Fitting a helical minibinder to a Rhodococcus RNA binding sensor regulator

A site that mixes hydrophobic patches with charged side chains poses a chemical problem: a binder has to cover nonpolar surface while compensating any polar group it takes out of water. Our target, an RNA binding sensor regulator from Rhodococcus, presents such a site, built mostly from helices. The binder has 67 residues and meets it with two helices joined by a loop. All structures and binding outcomes here come from computation, and none has been measured.

Target sequence: MDGDMAENDPLCGRVGEIAVALRRLSDALDEGDELPELLQRLVGNIVKIVPDAGSAGVTLLRDGRLETEVCSTPLVYELDHAQFLAGAGPCLDAARSGRVVRADRAEMRRRWPQFWERAEQFGTASTLAAPLRIDDETAGSFNLYSEHDHGFDSLDETLVEVFTTAVETALRQARRGARARTEIAQLGRALQSRPTIDRAVGIVMAARGLTAEEAFAVLVRQSQHENVKLRDVAARLVARLAPACKPARPER

Starting binder sequence: MSEERKELLRAYDKADSHAEMRLIDMQVIAVFTGDNSPEARAELRFLHDQYEYFKKQAEELKKLINQ

Here is the predicted structure of the unmutated complex.
Amino acid sequence: MDGDMAENDPLCGRVGEIAVALRRLSDALDEGDELPELLQRLVGNIVKIVPDAGSAGVTLLRDGRLETEVCSTPLVYELDHAQFLAGAGPCLDAARSGRVVRADRAEMRRRWPQFWERAEQFGTASTLAAPLRIDDETAGSFNLYSEHDHGFDSLDETLVEVFTTAVETALRQARRGARARTEIAQLGRALQSRPTIDRAVGIVMAARGLTAEEAFAVLVRQSQHENVKLRDVAARLVARLAPACKPARPER
Amino acid sequence: MSEERKELLRAYDKADSHAEMRLIDMQVIAVFTGDNSPEARAELRFLHDQYEYFKKQAEELKKLINQ
Repeated sequence: MDGDMAENDPLCGRVGEIAVALRRLSDALDEGDELPELLQRLVGNIVKIVPDAGSAGVTLLRDGRLETEVCSTPLVYELDHAQFLAGAGPCLDAARSGRVVRADRAEMRRRWPQFWERAEQFGTASTLAAPLRIDDETAGSFNLYSEHDHGFDSLDETLVEVFTTAVETALRQARRGARARTEIAQLGRALQSRPTIDRAVGIVMAARGLTAEEAFAVLVRQSQHENVKLRDVAARLVARLAPACKPARPER
Repeated sequence: MSEERKELLRAYDKADSHAEMRLIDMQVIAVFTGDNSPEARAELRFLHDQYEYFKKQAEELKKLINQ
């Protein structure tokens, strides 16, 4: 069973919490969530972690049309439609340029005056859109809208990018079929394994959409640059799954 | 390849690796756990500051390498 692995694990005081978190991650990936249900959870979660985000959505650009794949509120659909009618907007710019778009009220008015008129009628004062690249033919964006002017900062940009990686991974896996199921099975075994290094490999596989070999290389690369043991790099990453671990913010 | 260029490449690889690990840490907290507490947001802010620091180092080193 057993406690001897737990007693030597630097995370011993949180082993139950970490094990539960790893099991939930593995189960979410193995349960074969329908793609819309997974996307809906991702969209709901980013609205919770980004305090000024009133709404979020995933929009695909296909054959010149915007299609709302998922949205946290009907507002997203209305704003996608406004961009389609205007032929311009933050979602279109992100999808076409491949760059993150962050715009406050003044920038929306200047850059997309037709979209801005409709956005203001709906109470939207700022926006953040990250590009999605699904394949060479399918583009899109992950979009956030706020009722507050200047509603998004650089942390929120990074957060939307990490959520966008999860969306891209989910969409690519849905298109790959049997290979994606094989990679999910490898991830599930790595996440549920006893050695901390194998658990960390599973986390990196899930986070970056990598194979087990590529994920292991990420950890080794970091271990080499820090001049610390691979098991210590792995232990720090696994510790992030513990929900109660919050370091105090240091004075700078 | 000169010794100076080898050192720049190693320094770039180090900064890039540090930035990537912080981004992975942020994804674990924000996406995988779904922790939206004020404590999680504070930790995400701290990780983001570190990410920006290493990302900027990597960008500056990449410019030197490409001269």

Each trial swaps residues in the running best, initially the starting binder, and is judged against it.

In trial 1, M21F/D25E makes predicted binding stronger. In the binder's first helix, Met21 rests only on target Gln222, whereas phenylalanine also reaches Leu219, Val233 and Leu237. Binder Glu25 keeps the aspartate's salt bridge to target Arg240 and adds one to Arg236. The ring plausibly fills a hydrophobic recess while the longer acid spans the arginines, but we cannot divide the credit. Both swaps carry forward.

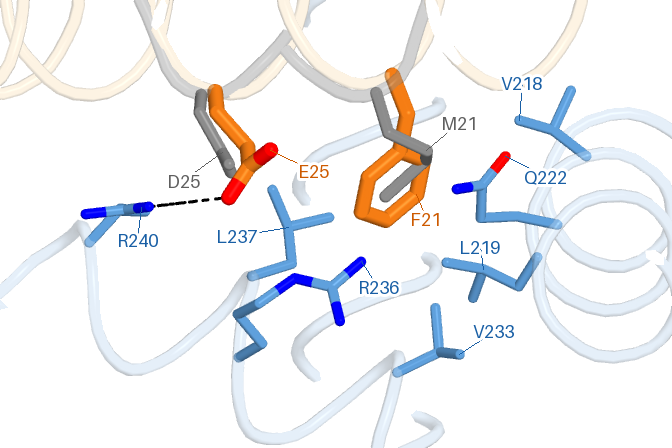
M21F/D25E beside target Leu219, Gln222, Val233, Arg236, Leu237 and Arg240, with old side chains gray, new ones orange and target residues blue. Only one of the repeated predictions is pictured each time, with dashes for its possible hydrogen bonds; a bond that most other predictions lack is treated as absent in the text.

Trial 2 brings F21S/L47D, and predicted affinity worsens sharply. Binder Ser21 retains only target Gln222, giving up the ring's hydrophobic partners. In the second helix, binder Asp47 replaces leucine's packing against target Arg240 with a salt bridge. Either swap could be responsible.

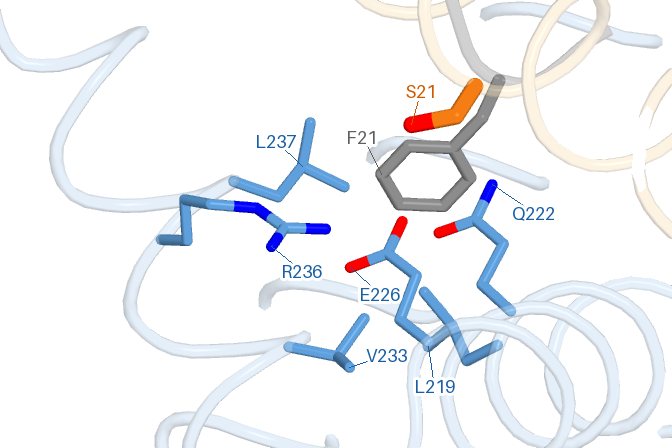
F21S near target Leu219, Gln222, Val233 and Leu237.

In trial 3, F32D is a large loss for modelled binding. Binder Phe32, near the end of the first helix, nestles among target Leu22, Ile203, Ala206 and Ala207. Aspartate only grazes target Ile203 and Leu241. It probably leaves a nonpolar pocket unfilled and puts a charge where nothing compensates it.

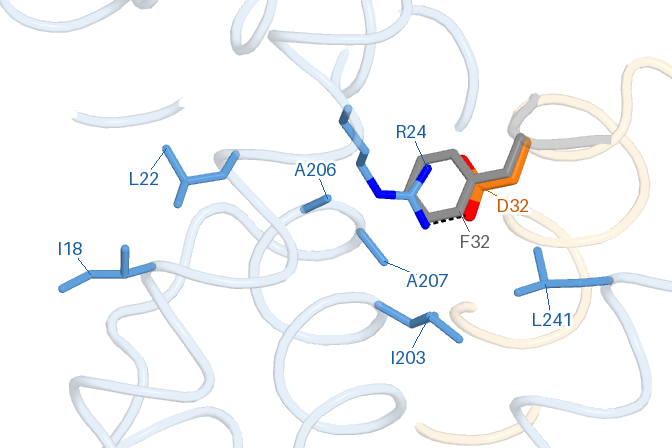
F32D with target Leu22, Ile203, Ala206, Ala207 and Leu241.

By the model's reckoning, the Q27Y/D35E variant of trial 4 is a weaker binder than the running best. Binder Gln27, in the first helix, hydrogen-bonds to target Arg208 and the Ala207 backbone. Tyrosine covers more surface but trades those bonds for one to the target's Ala206 backbone. In the binder's loop, Glu35 rests on target Pro243 and loses aspartate's bond to the Ala244 backbone. The added packing apparently does not repay these changes.

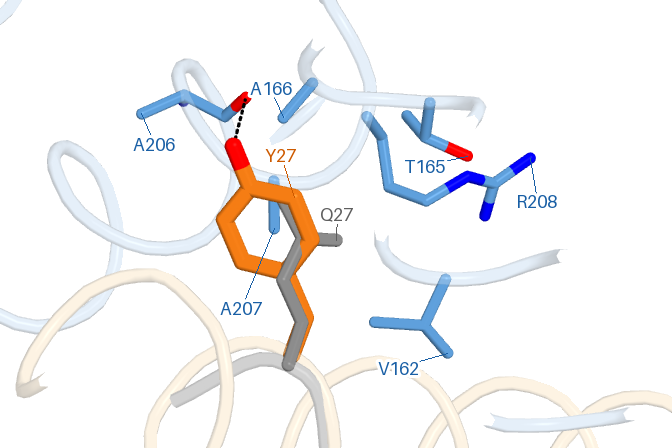
Q27Y among target Val162, Ala166, Ala206, Ala207 and Arg208.

In trial 5, F32T/T33S makes computed binding weaker. Binder Thr32 touches target Ile18 and Leu241 but misses the pocket that phenylalanine fills. Binder Thr33 lies against target Arg14, Ile18 and Leu241, while serine only brushes that surface. Both side chains shrink, so lost packing is the likely cost.

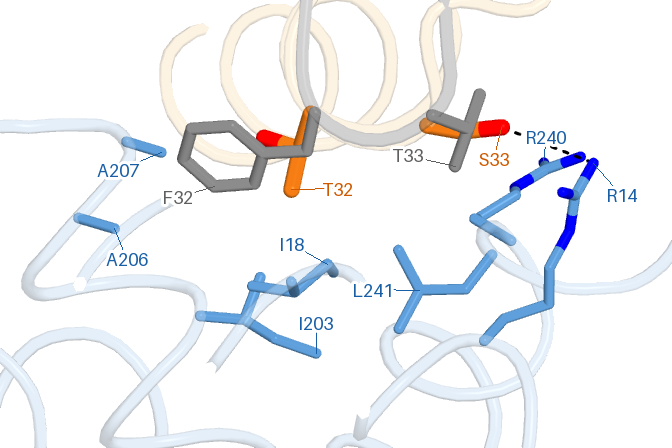
F32T/T33S near target Arg14, Ile18, Ile203 and Leu241.

Trial 6 introduces A30E, and expected affinity falls steeply. Binder Ala30, in the first helix, lightly touches target Leu159 and Phe163. The variant cannot be placed reliably, so its contacts are unknown. Presumably a nonpolar space that admits a methyl group cannot take a long, charged side chain.

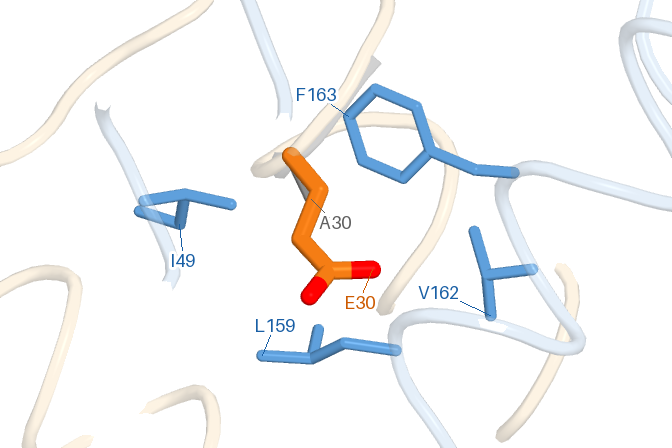
A30E laid onto the earlier design's pose, near target Ile49, Leu159, Val162 and Phe163.

In trial 7, L23D/E25A is a heavy loss for predicted binding. In the first helix, binder Leu23 skims target Thr158, Val162 and Arg208, while binder Glu25 pairs with target Arg236 and Arg240. Alanine cannot make those salt bridges, and aspartate may sit badly beside the valine. With no dependable model of the variant complex, both explanations remain conjecture.

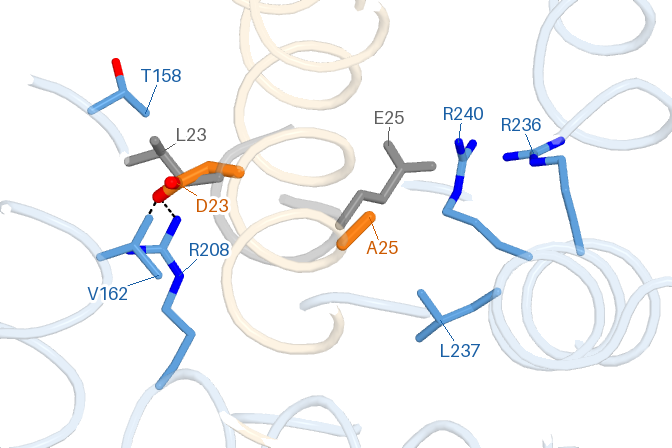
L23D/E25A with target Thr158, Val162, Arg208, Arg236 and Arg240.

The model rates trial 8's D13N/R41Q variant a weaker binder than the running best. In the first helix, binder Asp13 forms a salt bridge with target Arg221 and a hydrogen bond with His225; asparagine keeps only a faint touch on the histidine. In the second, binder Gln41 preserves arginine's bond to the target's Ile49 backbone but loses the Asp156 salt bridge and the packing on Pro51 and Leu155. This trial cannot separate the two effects.

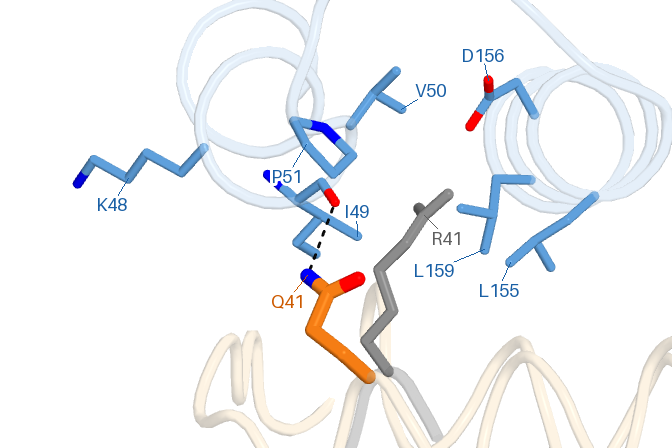
R41Q beside target Ile49, Pro51, Leu155 and Asp156.

In trial 9, L47D alone makes predicted binding much weaker. Binder Asp47 again exchanges leucine's packing on target Arg240 for a salt bridge. That arginine already pairs with binder Glu25 and Glu43, so another acid may crowd like charges while removing nonpolar cover. This swap could account for trial 2 by itself, which leaves the separate effect of F21S unknown.

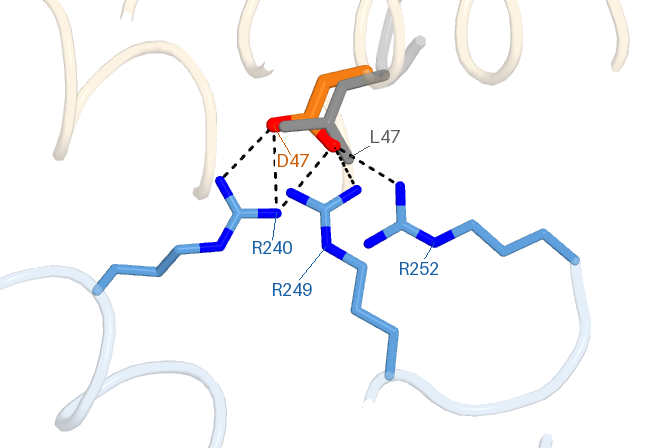
L47D near target Arg240, Arg249 and Arg252.

Trial 10 brings D13Q/S17Y, and computed affinity improves. Binder Gln13 gives up aspartate's bonds to target Arg221 and His225 and finds no lasting partner. One helical turn along, binder Tyr17 loses serine's hydrogen bond to target Gln222, but bonds to Arg221 and lies against it and His225. The contacts alone cannot tell us which swap helps. Both carry forward.

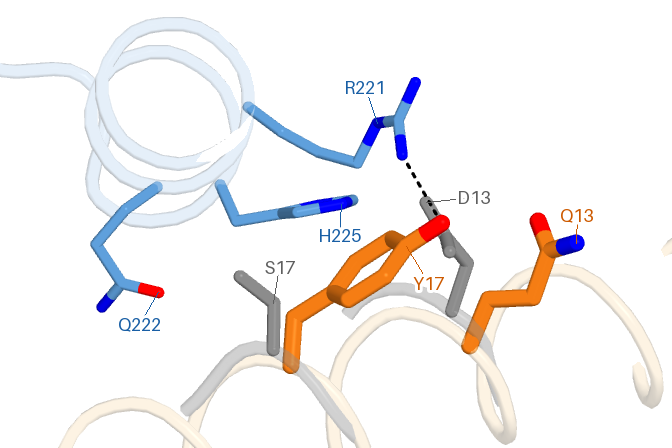
D13Q/S17Y with target Arg221, Gln222 and His225.

In trial 11, I24R/D35E is a loss for modelled binding. Binder Ile24, in the first helix, sits against target Ala207 and Arg208, whereas arginine holds no stable contact. Binder Glu35 again loses the bond to the target's Ala244 backbone, and the whole binder shifts. A positive charge may be unwelcome beside target Arg208, though D35E could contribute too.

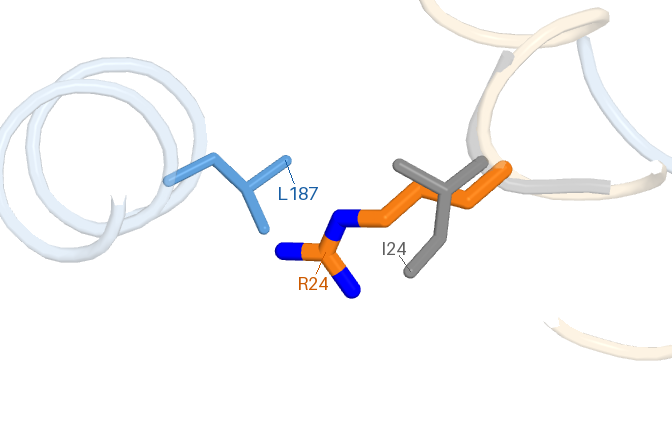
I24R near target Leu187, with the old binder laid onto the new pose.

By the model's reckoning, trial 12's Y17S variant is a stronger binder than the running best. Binder Ser17 gives up tyrosine's hold on target Arg221, regains the Gln222 hydrogen bond and still touches His225. Farther off, the backbones of binder Phe32 and Gly34 gain bonds to target Gly16 and Asn45, respectively. The swap carries forward. Since it restores serine, only D13Q distinguishes this design from that of trial 1. The net gain therefore points to binder Gln13, although its lack of contacts leaves the reason unclear.

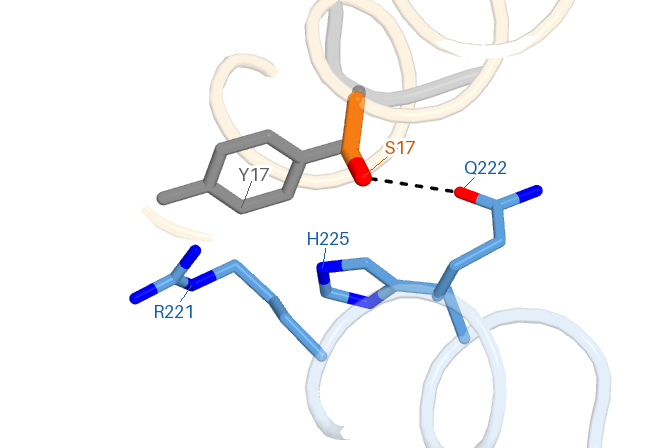
Y17S beside target Arg221, Gln222 and His225.

In trial 13, Q27I/G34M makes expected binding far weaker. Binder Ile27 keeps glutamine's packing on target Val162 and Ala207 but cannot hydrogen-bond to Arg208. In the loop, binder Met34 leans on target Asn45 in place of glycine's backbone bond. The lost bonds may matter, as may glycine's freedom to turn tightly.

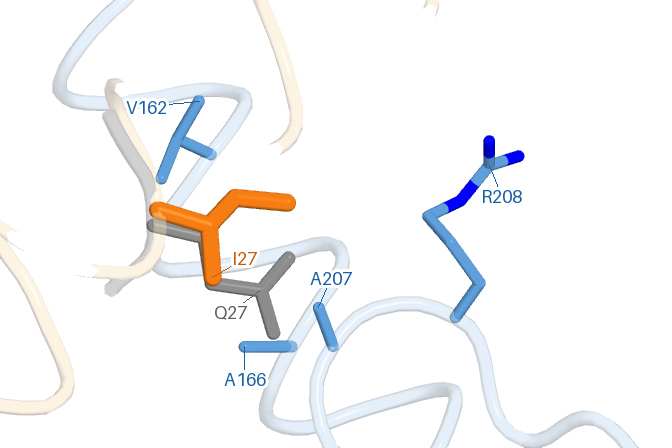
Q27I among target Val162, Ala166, Ala207 and Arg208.

Trial 14 introduces E20W/E25G, and predicted affinity worsens greatly. In the running best, binder Glu20 pairs with target Arg208, and binder Glu25 with target Arg236 and Arg240. The variant yields no trustworthy bound arrangement. Removing both acids probably leaves this basic surface poorly matched, and glycine may also loosen the first helix.

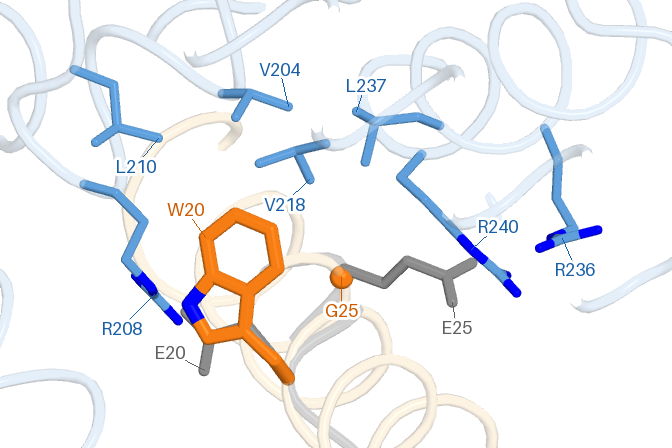
E20W/E25G laid onto the earlier design's pose, near target Arg208, Arg236 and Arg240.

In trial 15, Q27W is a large loss for computed binding. Tryptophan adds contact with target Ala206 but loses glutamine's bond to Arg208. Meanwhile, binder Phe32 loses its hold on target Gly16, Ala206 and Ala207, suggesting that the rings compete for space. Tyrosine, isoleucine and tryptophan all forfeit the same hydrogen bond, though only tryptophan is tested alone.

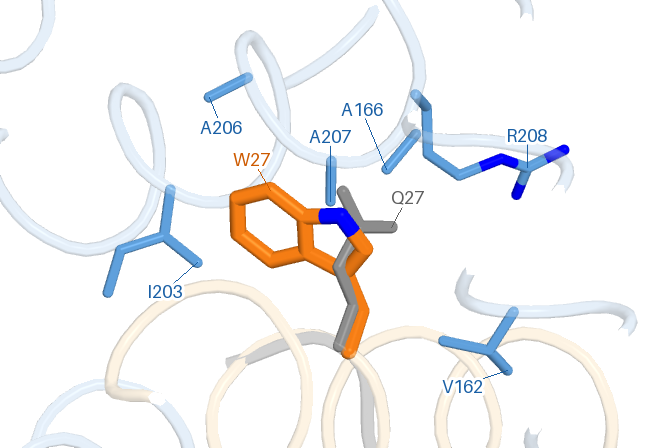
Q27W with target Val162, Ile203, Ala206, Ala207 and Arg208.

The model rates trial 16's A40F/R41I variant a much weaker binder than the running best. Binder Ala40, in the second helix, has no regular partner, while its neighbour Arg41 engages target Ile49, Pro51, Leu155 and Asp156. Isoleucine cannot reproduce arginine's polar bonds, and phenylalanine may not fit, but the variant's placement is too uncertain to tell.

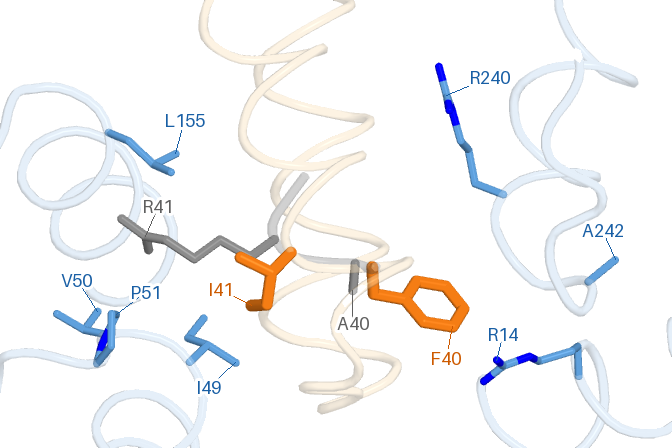
A40F/R41I near target Arg14, Ile49, Pro51 and Leu155.

The best design overall is that of trial 12, which carries D13Q/M21F/D25E. It is predicted to bind far more strongly than the starting binder, and its interface is modelled with confidence.

Final binder sequence: MSEERKELLRAYQKADSHAEFRLIEMQVIAVFTGDNSPEARAELRFLHDQYEYFKKQAEELKKLINQ

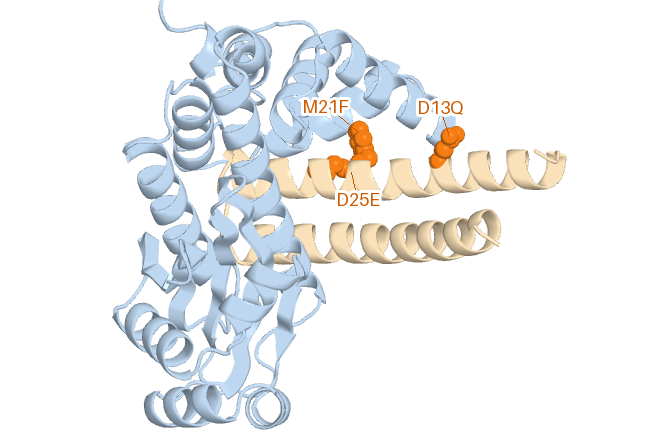
The final complex, with the target pale blue, the binder pale orange and the D13Q/M21F/D25E side chains as orange spheres.

For this target, the predictions favor aromatic anchors flanked by well-placed polar groups. Binder Phe32 fills the pocket around target Leu22, Ile203 and Ala206. Binder Phe21, tested only in paired swaps, covers target Leu219, Val233 and Leu237. Paired swaps also support keeping binder Glu20 and Glu25 opposite target Arg208, Arg236 and Arg240, and binder Arg41 opposite target Asp156. Elsewhere on the binder, the preferred design has a hydrogen-bonding glutamine at 27, nonpolar Ile24 and Leu47, small Ser17, Ala30 and Gly34, and a neutral glutamine at 13.

The predictions most clearly disfavor acids at binder positions 30, 32 and 47, and tryptophan at 27. Although the site is rich in arginine, negative charge appears to suit it only where it reaches a partner without sacrificing nonpolar packing.